Side-chain swaps in a minibinder against the ribosomal silencing factor RsfS

The target is RsfS from Chloroflexota, possibly a single domain of the protein: METAEIARKIVNAALNKQASDILLLDLRDVCSFTDYFVICNGESERQLQAICDEVDNMLAKERISPRRQQGSISSGWVILDLGNIIVHIFAPQQREFYALEDMWDKGSTVVKIL

The starting binder is a helical protein of 73 residues: RKELREVLDEAEEADDDDEEVFDVLIEALSSYDSAPVRKRVRKFREHRRENGSAGAAPAIIVGFTELSMLLAQ

Predicted structure:
């Protein structure tokens, strides 16, 4: 399964739990550390947990093991590092503060869902 | 390039080196004379301060990604 297809499935898993402000960024032309960012928001700790769980379930069904999971629901920023894809799940305050998409605006936006 | 991935993977295996990895990464990023980079460094330091040393890893992953982009220039 191609990396972009996996990234789109992650976007869909987040949508299933009503994540908002979803971005899929293609970084392959500007970065060698990873190929894609998936960035999304949940409005509450319960929703952040639900989004994380749904992404984890989708990855497990595809037999994909994250290299690491970092951050925390309580901090408002969770990272799933898959190597070629890095998934960011934010509370809205942290999403706005860190503004990761502004740093990598030279990448290509593949998906944008408000 | 894959060297940065290996550095991160090996540092995570050691777990007790997150503070050292963070400091090296911040120093490397700070060597670039760029307002956007300095802003990111300030935000990474604030994140570490608010979440403790063990909680610095999200900032480290993003920092490695940014360093990779800077080195590609």
């Amino acid at each position: 399964m191609e990396t972009a297809e996996i990234a789109r499935k992650i976007v869909n898993a987040a949508l299933n739990k009503q994540a908002s402000d979803i971005l899929l960024l293609d970084l392959r032309d500007v970065c060698s550390f990873t190929d894609y960012f998936v960035i999304c928001n949940g409005e509450s700790e319960r929703q952040l947990q639900a989004i994380c769980d749904e992404v984890d379930n989708m990855l497990a069904k595809e037999r994909i093991s994250p290299r690491r999971q970092q951050g925390s629901i309580s901090s408002g920023w969770v990272i799933l590092d898959l190597g070629n894809i890095i998934v960011h799940i934010f509370a809205p305050q942290q999403r706005e503060f860190y503004a990761l998409e502004d740093m990598w605006d030279k990448g290509s936006t593949v998906v944008k869902i408000l | 390039r894959k060297e940065l991935r290996e550095v991160l993977d090996e540092a995570e295996e050691a777990d007790d080196d997150d503070e050292e990895v963070f400091d090296v990464l911040i120093e490397a990023l700070s060597s670039y004379d760029s307002a956007p980079v300095r802003k990111r460094v300030r935000k990474f330091r604030e994140h570490r301060r608010e979440n403790g040393s063990a909680g610095a890893a999200p900032a480290i992953i993003v920092g490695f990604t940014e360093l990779s982009m800077l080195l590609a220039q």

The site has a largely hydrophobic middle, formed by target Phe33, Phe37, Trp77, Ile79 and Trp104, against which the binder lays helix 4. Binder helix 1 faces target Arg67, Arg68 and Asp81, while helix 3 meets the stretch from Phe97 to Met103. All structures and outcomes here come from computer prediction, with nothing measured in the laboratory. Each design makes one or two swaps in the template, the best binder so far, and is compared with it.

The first design changes Ala59 to Ile and Thr65 to Ala, both in helix 4, and the modelled interface improves. Position 59 only grazes target Trp77 with either side chain. Thr65 lay against target Phe37 and Trp104, whereas Ala65 lies against Phe33 and Trp104. A small nonpolar group may suit this aromatic patch better than a hydroxyl, although neither swap is tested alone. Both enter the template.

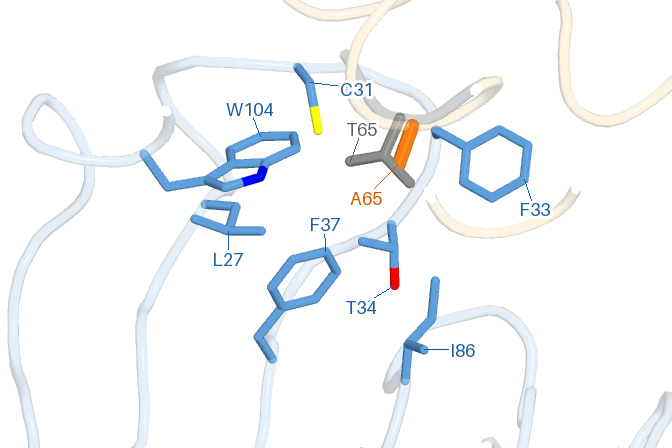
Thr65 to Ala near target Phe33, Phe37 and Trp104, with the old side chain in gray, the new one in orange and target residues in blue. In every panel, a dashed line is a polar contact in that particular model; some don't hold up in repeat predictions, and the text doesn't count them.

Swapping Met69 to Arg in helix 4 is predicted to weaken binding sharply. The methionine rested on target Met103 and Trp104, and with arginine the binder has no reliable placement. The likely cause is a charge forced into a hydrophobic contact. Met69 stays.

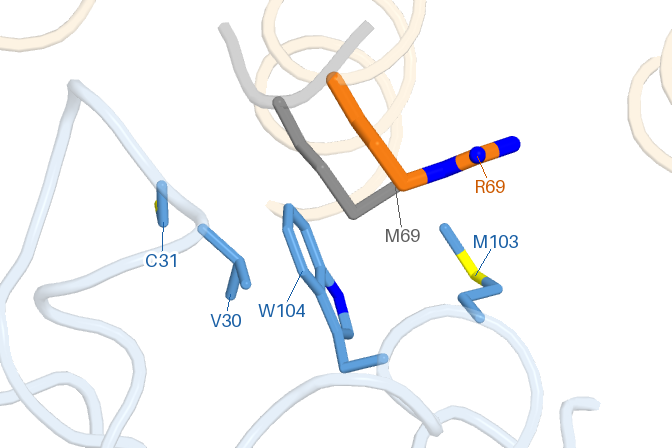
Met69 to Arg, with target Val30, Cys31, Met103 and Trp104.

With His47 to Val in helix 3, the design comes out ahead in the prediction. Histidine touched target Trp77 and Tyr98 and hydrogen bonded to the latter. Valine sits against Phe97 and Tyr98, while binder Glu46 loses its contact with Phe97. Nonpolar packing on these rings appears to be worth more than the hydrogen bond, and Val47 is carried forward.

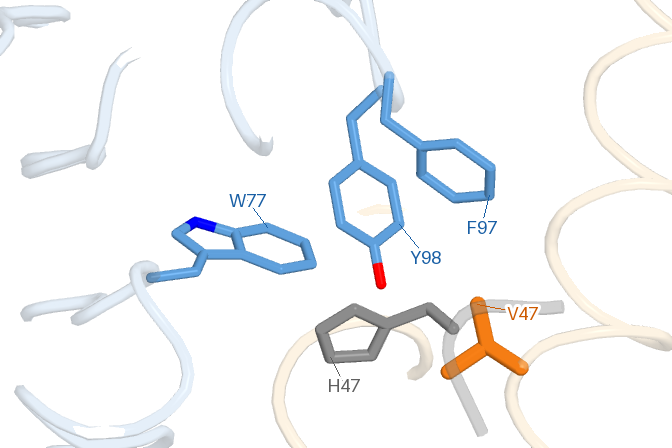
His47 to Val beside target Trp77, Phe97 and Tyr98.

The pairing of Leu4 to Val in helix 1 with Ala72 to Gln in helix 4 is strongly disfavored by the calculation. Both old residues only brushed the target. Val4 now meets target Phe33, and Gln72 reaches Cys31 and hydrogen bonds to the Ser32 backbone. Elsewhere, binder Arg40 leaves target Leu100 and binder Leu70 leaves Met103. The local gains do not explain the result, and the template is unchanged.

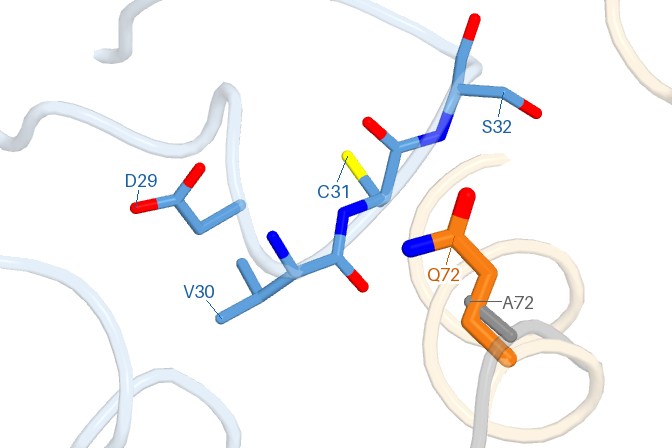
Ala72 to Gln beside the target loop from Asp29 to Ser32.

When Asp9 goes to Asn and Glu12 to Ile in helix 1, the modelled interface deteriorates greatly, leaving no dependable pose. Asp9 formed salt bridges with target Arg67 and Arg68, and Glu12 paired with Arg68. Removing both negative charges plausibly leaves this basic patch without a partner, so neither swap is kept.

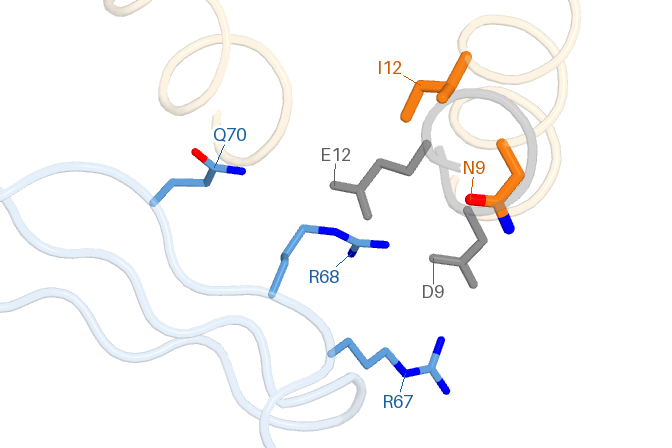
Asp9 to Asn and Glu12 to Ile, overlaid on the template's pose, with target Arg67, Arg68 and Gln70.

A design with Lys39 to Val in helix 3 and Ala65 to Ile in helix 4 is expected to be a much weaker binder. Position 39 makes no lasting contact either way. Ile65 keeps target Phe33 and trades Trp104 for Phe37 and Met103. Binder Val62 and Met69 gain contacts, but Arg40 loses its hold on target Tyr98, Leu100 and Met103. The bulkier isoleucine may shift the helices, though an effect of Val39 cannot be excluded. Both swaps are dropped.

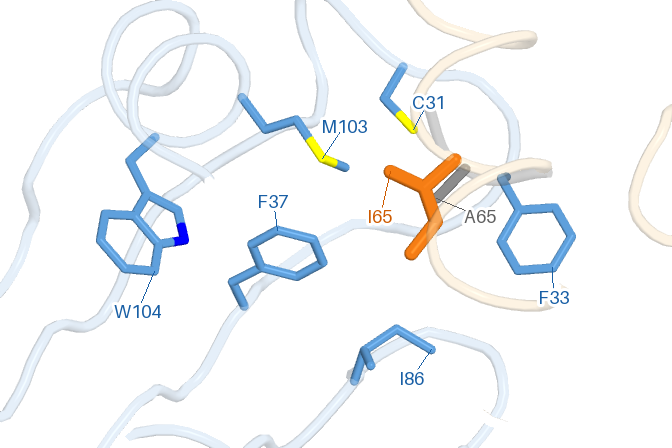
Ala65 to Ile among target Phe33, Phe37, Met103 and Trp104.

Changing Ile61 to Val and Glu66 to Gly in helix 4 puts the design far behind in the prediction, with its position on the target uncertain. Ile61 packed against target Arg68, Gln70 and Ile79, and Glu66 against Met103 and Trp104. Both swaps remove packing surface, and glycine also tends to destabilize a helix. The template stands.

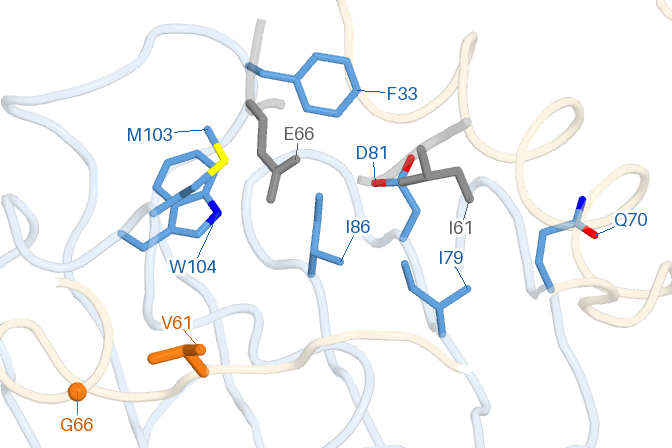
Ile61 to Val and Glu66 to Gly on the template's pose, with target Gln70, Ile79, Met103 and Trp104.

Ala57 to Val together with Ile61 to Trp, also in helix 4, is predicted to weaken binding severely. Ala57 touched target Gln70, next to the contacts of Ile61, and the variant finds no convincing pose. The larger side chains probably crowd this face of the target's strands. Neither is retained.

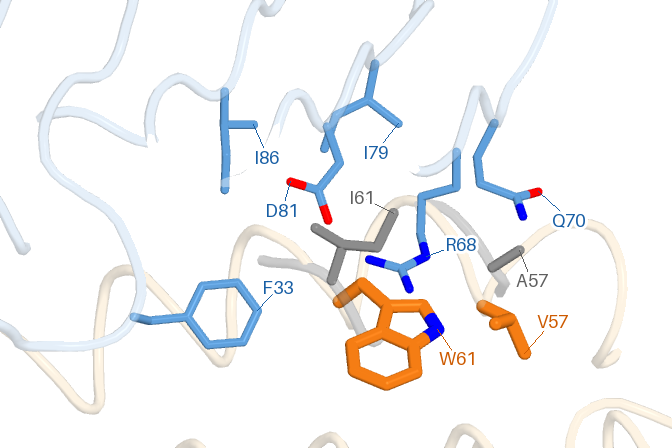
Ala57 to Val and Ile61 to Trp, superimposed on the template's pose, near target Arg68, Gln70 and Ile79.

Combining Glu12 to Tyr in helix 1 with Ala57 to Gly in helix 4 is favored by the calculation. Tyr12 gives up the salt bridge to target Arg68 but packs against both Arg68 and Gln70, while Gly57 nearly withdraws from Gln70. Binder Pro58 gains target Gly71, Leu8 loses Arg68, and Asp9 comes near the like-charged target Asp81. An aromatic ring can stack on arginine, and glycine may make room nearby, but their shares are unresolved. The pair joins the template.

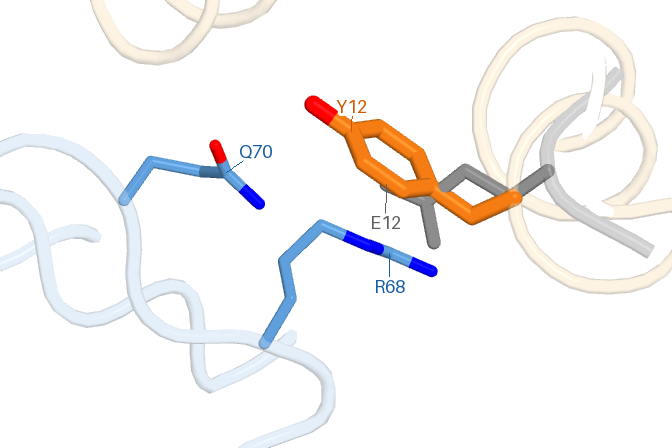
Glu12 to Tyr with target Arg68 and Gln70.

The design carrying Pro36 to Lys in helix 3 and Ala72 to Gln in helix 4 is expected to be a stronger binder. Proline made no lasting contact, whereas Lys36 forms a salt bridge with target Asp105, hydrogen bonds to the Asp102 backbone and lies on Met103. Gln72 again touches Cys31, and binder Val62 loses target Leu100. Because Gln72 also appeared in a disfavored design, lysine is the likelier source of the gain, though this is an inference. Both are carried forward.

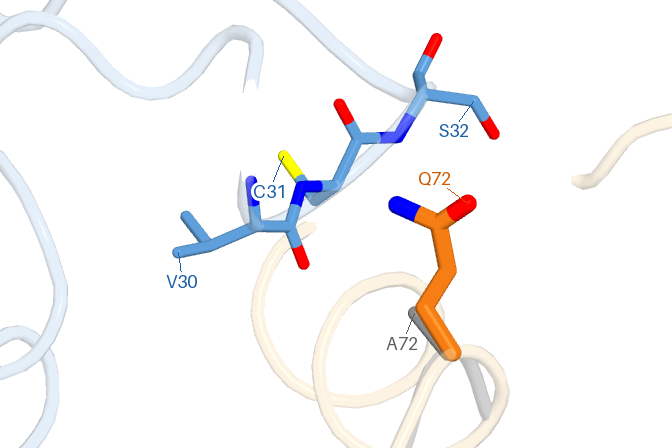
Ala72 to Gln next to target Val30, Cys31 and Ser32.

With Arg40 to Tyr in helix 3 and Gly57 to Ser in helix 4, the modelled interface deteriorates badly and no trustworthy pose emerges. Arg40 hydrogen bonded to the backbone of target Tyr98 and leaned on Met103, an arrangement that a rigid ring is unlikely to reproduce. Serine may also crowd target Gln70, which glycine only skimmed. Both swaps are discarded.

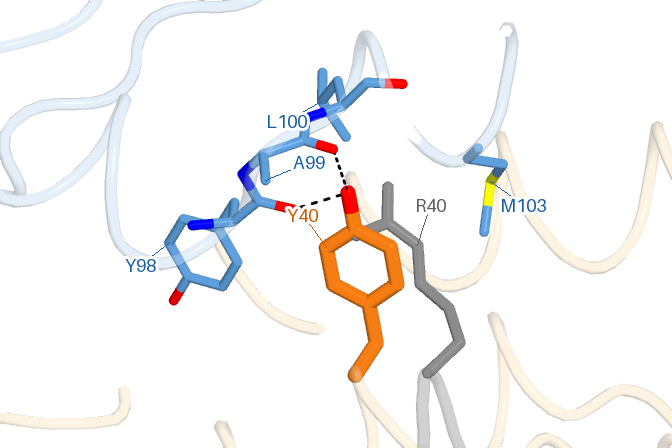
Arg40 to Tyr near target Tyr98, Ala99, Leu100 and Met103.

On its own, Phe64 to Ala in helix 4 is heavily disfavored by the calculation. Phe64 packed against target Phe33, and without its ring the binder cannot be placed with confidence. This aromatic pairing looks like an anchor, although the ring may also support the binder's own fold. Phe64 remains.

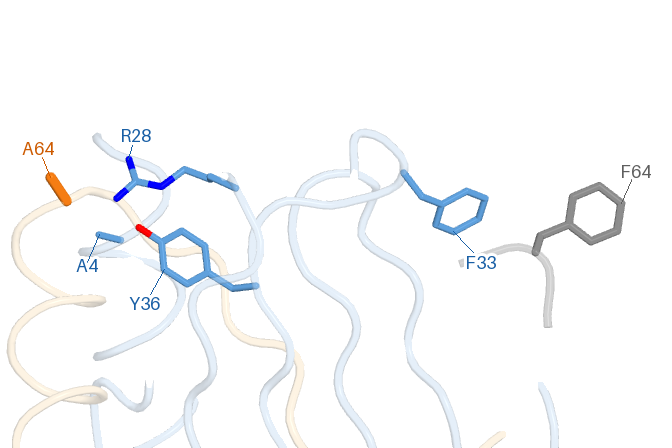
Phe64 to Ala on the template's pose, with target Arg28, Phe33 and Tyr36.

Pro58 to Arg with Ser68 to Lys, both in helix 4, comes out far behind in the prediction and yields no settled pose. Pro58 nestled among target Gln70, Gly71, Trp77 and Ile79. Ser68 hydrogen bonded to target Ser32 and to the backbone of Ser32 and Phe33. Long charged side chains probably fit poorly in such close quarters, and the template keeps both original residues.

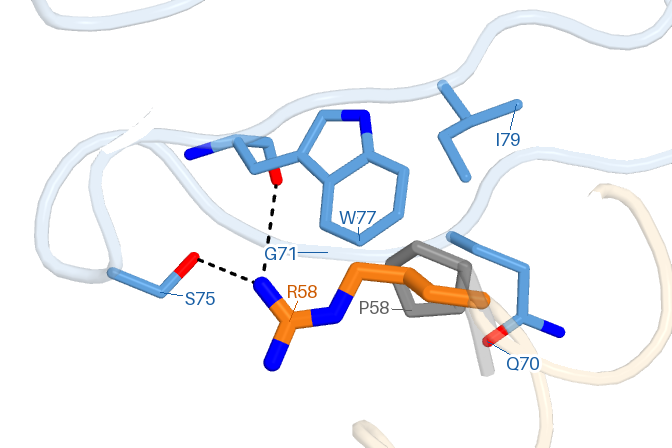
Pro58 to Arg among target Gln70, Gly71, Trp77 and Ile79.

Returning Val47 to His in helix 3 while changing Glu66 to Ala in helix 4 is predicted to weaken binding considerably. Histidine regains target Trp77 and the hydrogen bond to Tyr98 but leaves Phe97. Ala66 still touches Met103 and Trp104, as glutamate did. Nearby helix 3 residues gain contacts, while binder Glu3 loses its hydrogen bond to target Ser32. The outcome agrees with the earlier preference for valine, and the shorter Ala66 may add to the cost. Neither swap is adopted.

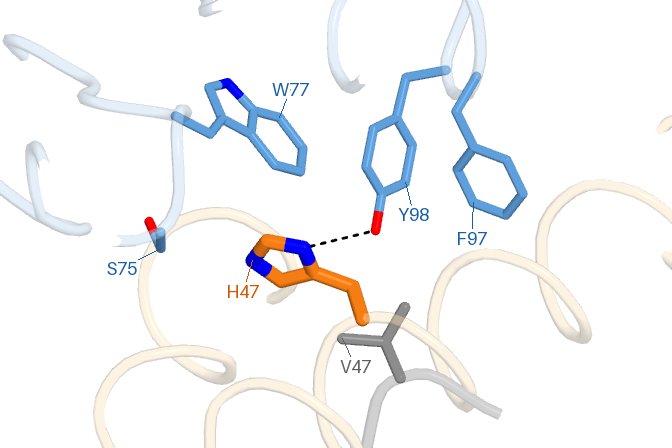
Val47 to His with target Ser75, Trp77, Phe97 and Tyr98.

Pairing Val47 to His with Lys39 to Glu, both in helix 3, gives a design expected to be a weaker binder. Position 39 stays clear of the target, and histidine makes the same exchange of Phe97 for Trp77. Binder Phe44 loses target Tyr98, although Arg40 and Lys43 gain contacts. Histidine is the probable liability, with the charge reversal an unresolved factor. The template is retained.

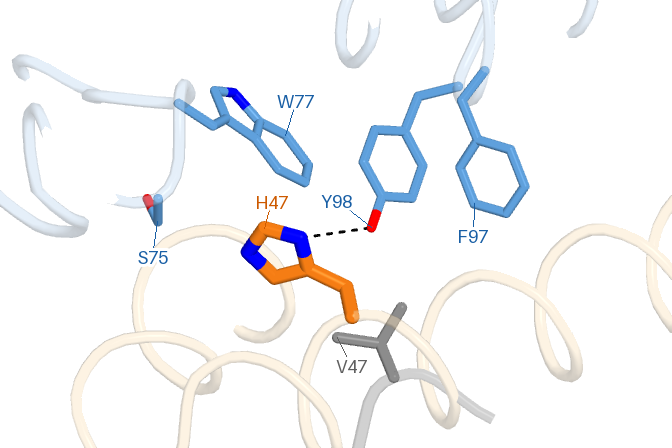
Val47 to His near target Trp77, Phe97 and Tyr98.

After the single swap of Val37 to Ala in helix 3, the modelled interface deteriorates markedly. Valine only grazed target Met103, and alanine makes no lasting contact. So small a loss does not explain the effect, which may instead reflect packing within the binder. Val37 is kept.

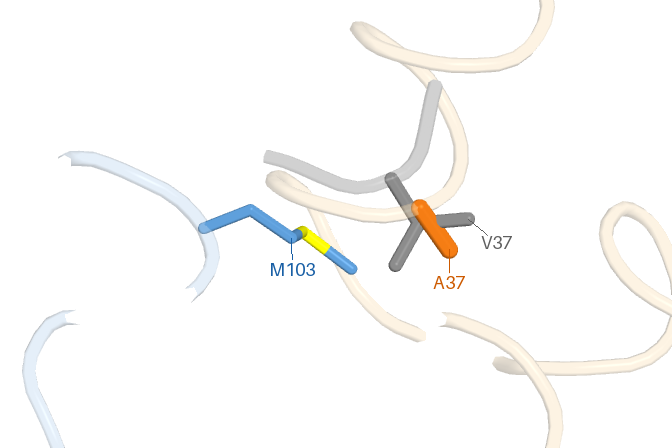
Val37 to Ala beside target Met103.

Tyr12 to Asp in helix 1 plus Gln72 to Val in helix 4 is strongly disfavored by the calculation, and the pose becomes unreliable. Tyr12 covered target Arg68 and Gln70, and Gln72 touched Cys31. Aspartate offers a complementary charge but may be too short to replace the ring, while valine is a poorer helix former than glutamine. Neither is taken up.

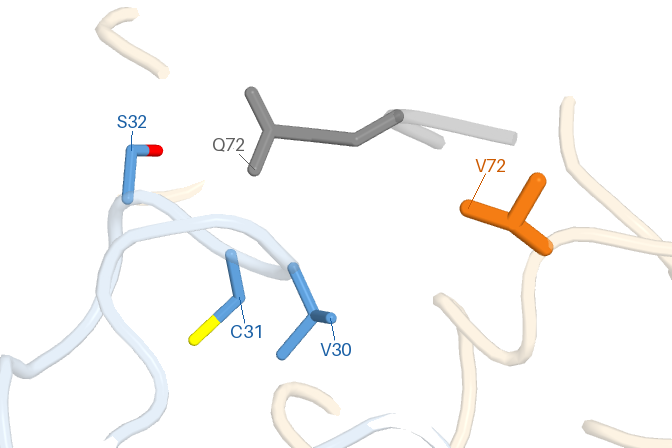
Gln72 to Val, laid over the template's pose, with target Val30, Cys31 and Ser32.

Changing Ala35 to Pro in helix 3 leaves the prediction essentially level. Neither residue engages the target, although binder Ile59 gains a contact with target Tyr98. The template keeps alanine.

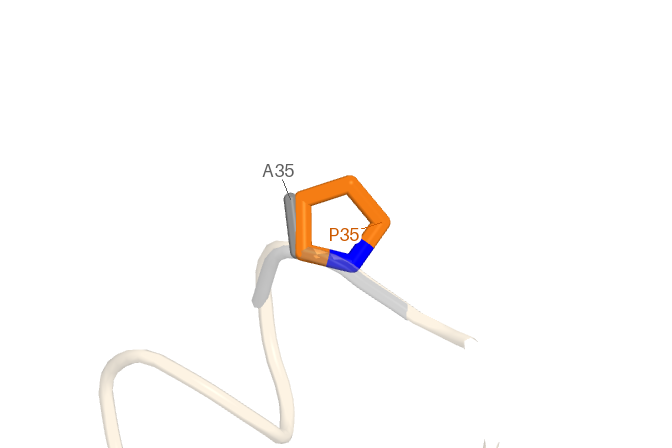
Ala35 to Pro, with no target residue close enough to be drawn.

The best design carries Tyr12, Lys36, Val47, Gly57, Ile59, Ala65 and Gln72. It comes out far ahead of the starting binder in the prediction, and its interface is modelled with confidence.

Its sequence is: RKELREVLDEAYEADDDDEEVFDVLIEALSSYDSAKVRKRVRKFREVRRENGSAGAGPIIIVGFAELSMLLQQ

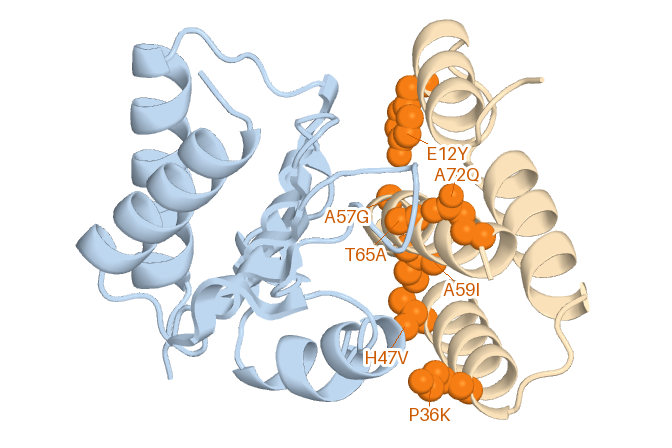
The final complex, with the target in pale blue, the binder in pale orange and side chains that differ from the start as orange spheres.

The predictions favor a closely fitted, mostly nonpolar face on binder helix 4. Single swaps point to Phe64 against target Phe33 and to Met69 against Met103 and Trp104. Paired swaps, less decisively, support Gly57, Pro58 and Ile61 along the target's strands, a small Ala65, a full-length Glu66 and a hydrogen-bonding Ser68. On helix 3, the calculation prefers Val47 against target Phe97 and Tyr98 and retains Val37. Favored designs also have Lys36 reaching target Asp105 and Arg40 bonding to the Tyr98 backbone. On helix 1, they combine an acidic Asp9 facing target Arg67 and Arg68 with an aromatic Tyr12 over Arg68 and Gln70.

The changes to avoid, as modelled, are a charge at binder position 69 and trimming Phe64 or Val37. Designs also fall behind when they add bulk at 57, 58, 61, 65 or 68 or neutralize both acidic residues at 9 and 12, though that evidence comes from paired swaps. An added hydrogen bond does not by itself imply stronger predicted binding, as histidine at 47 shows.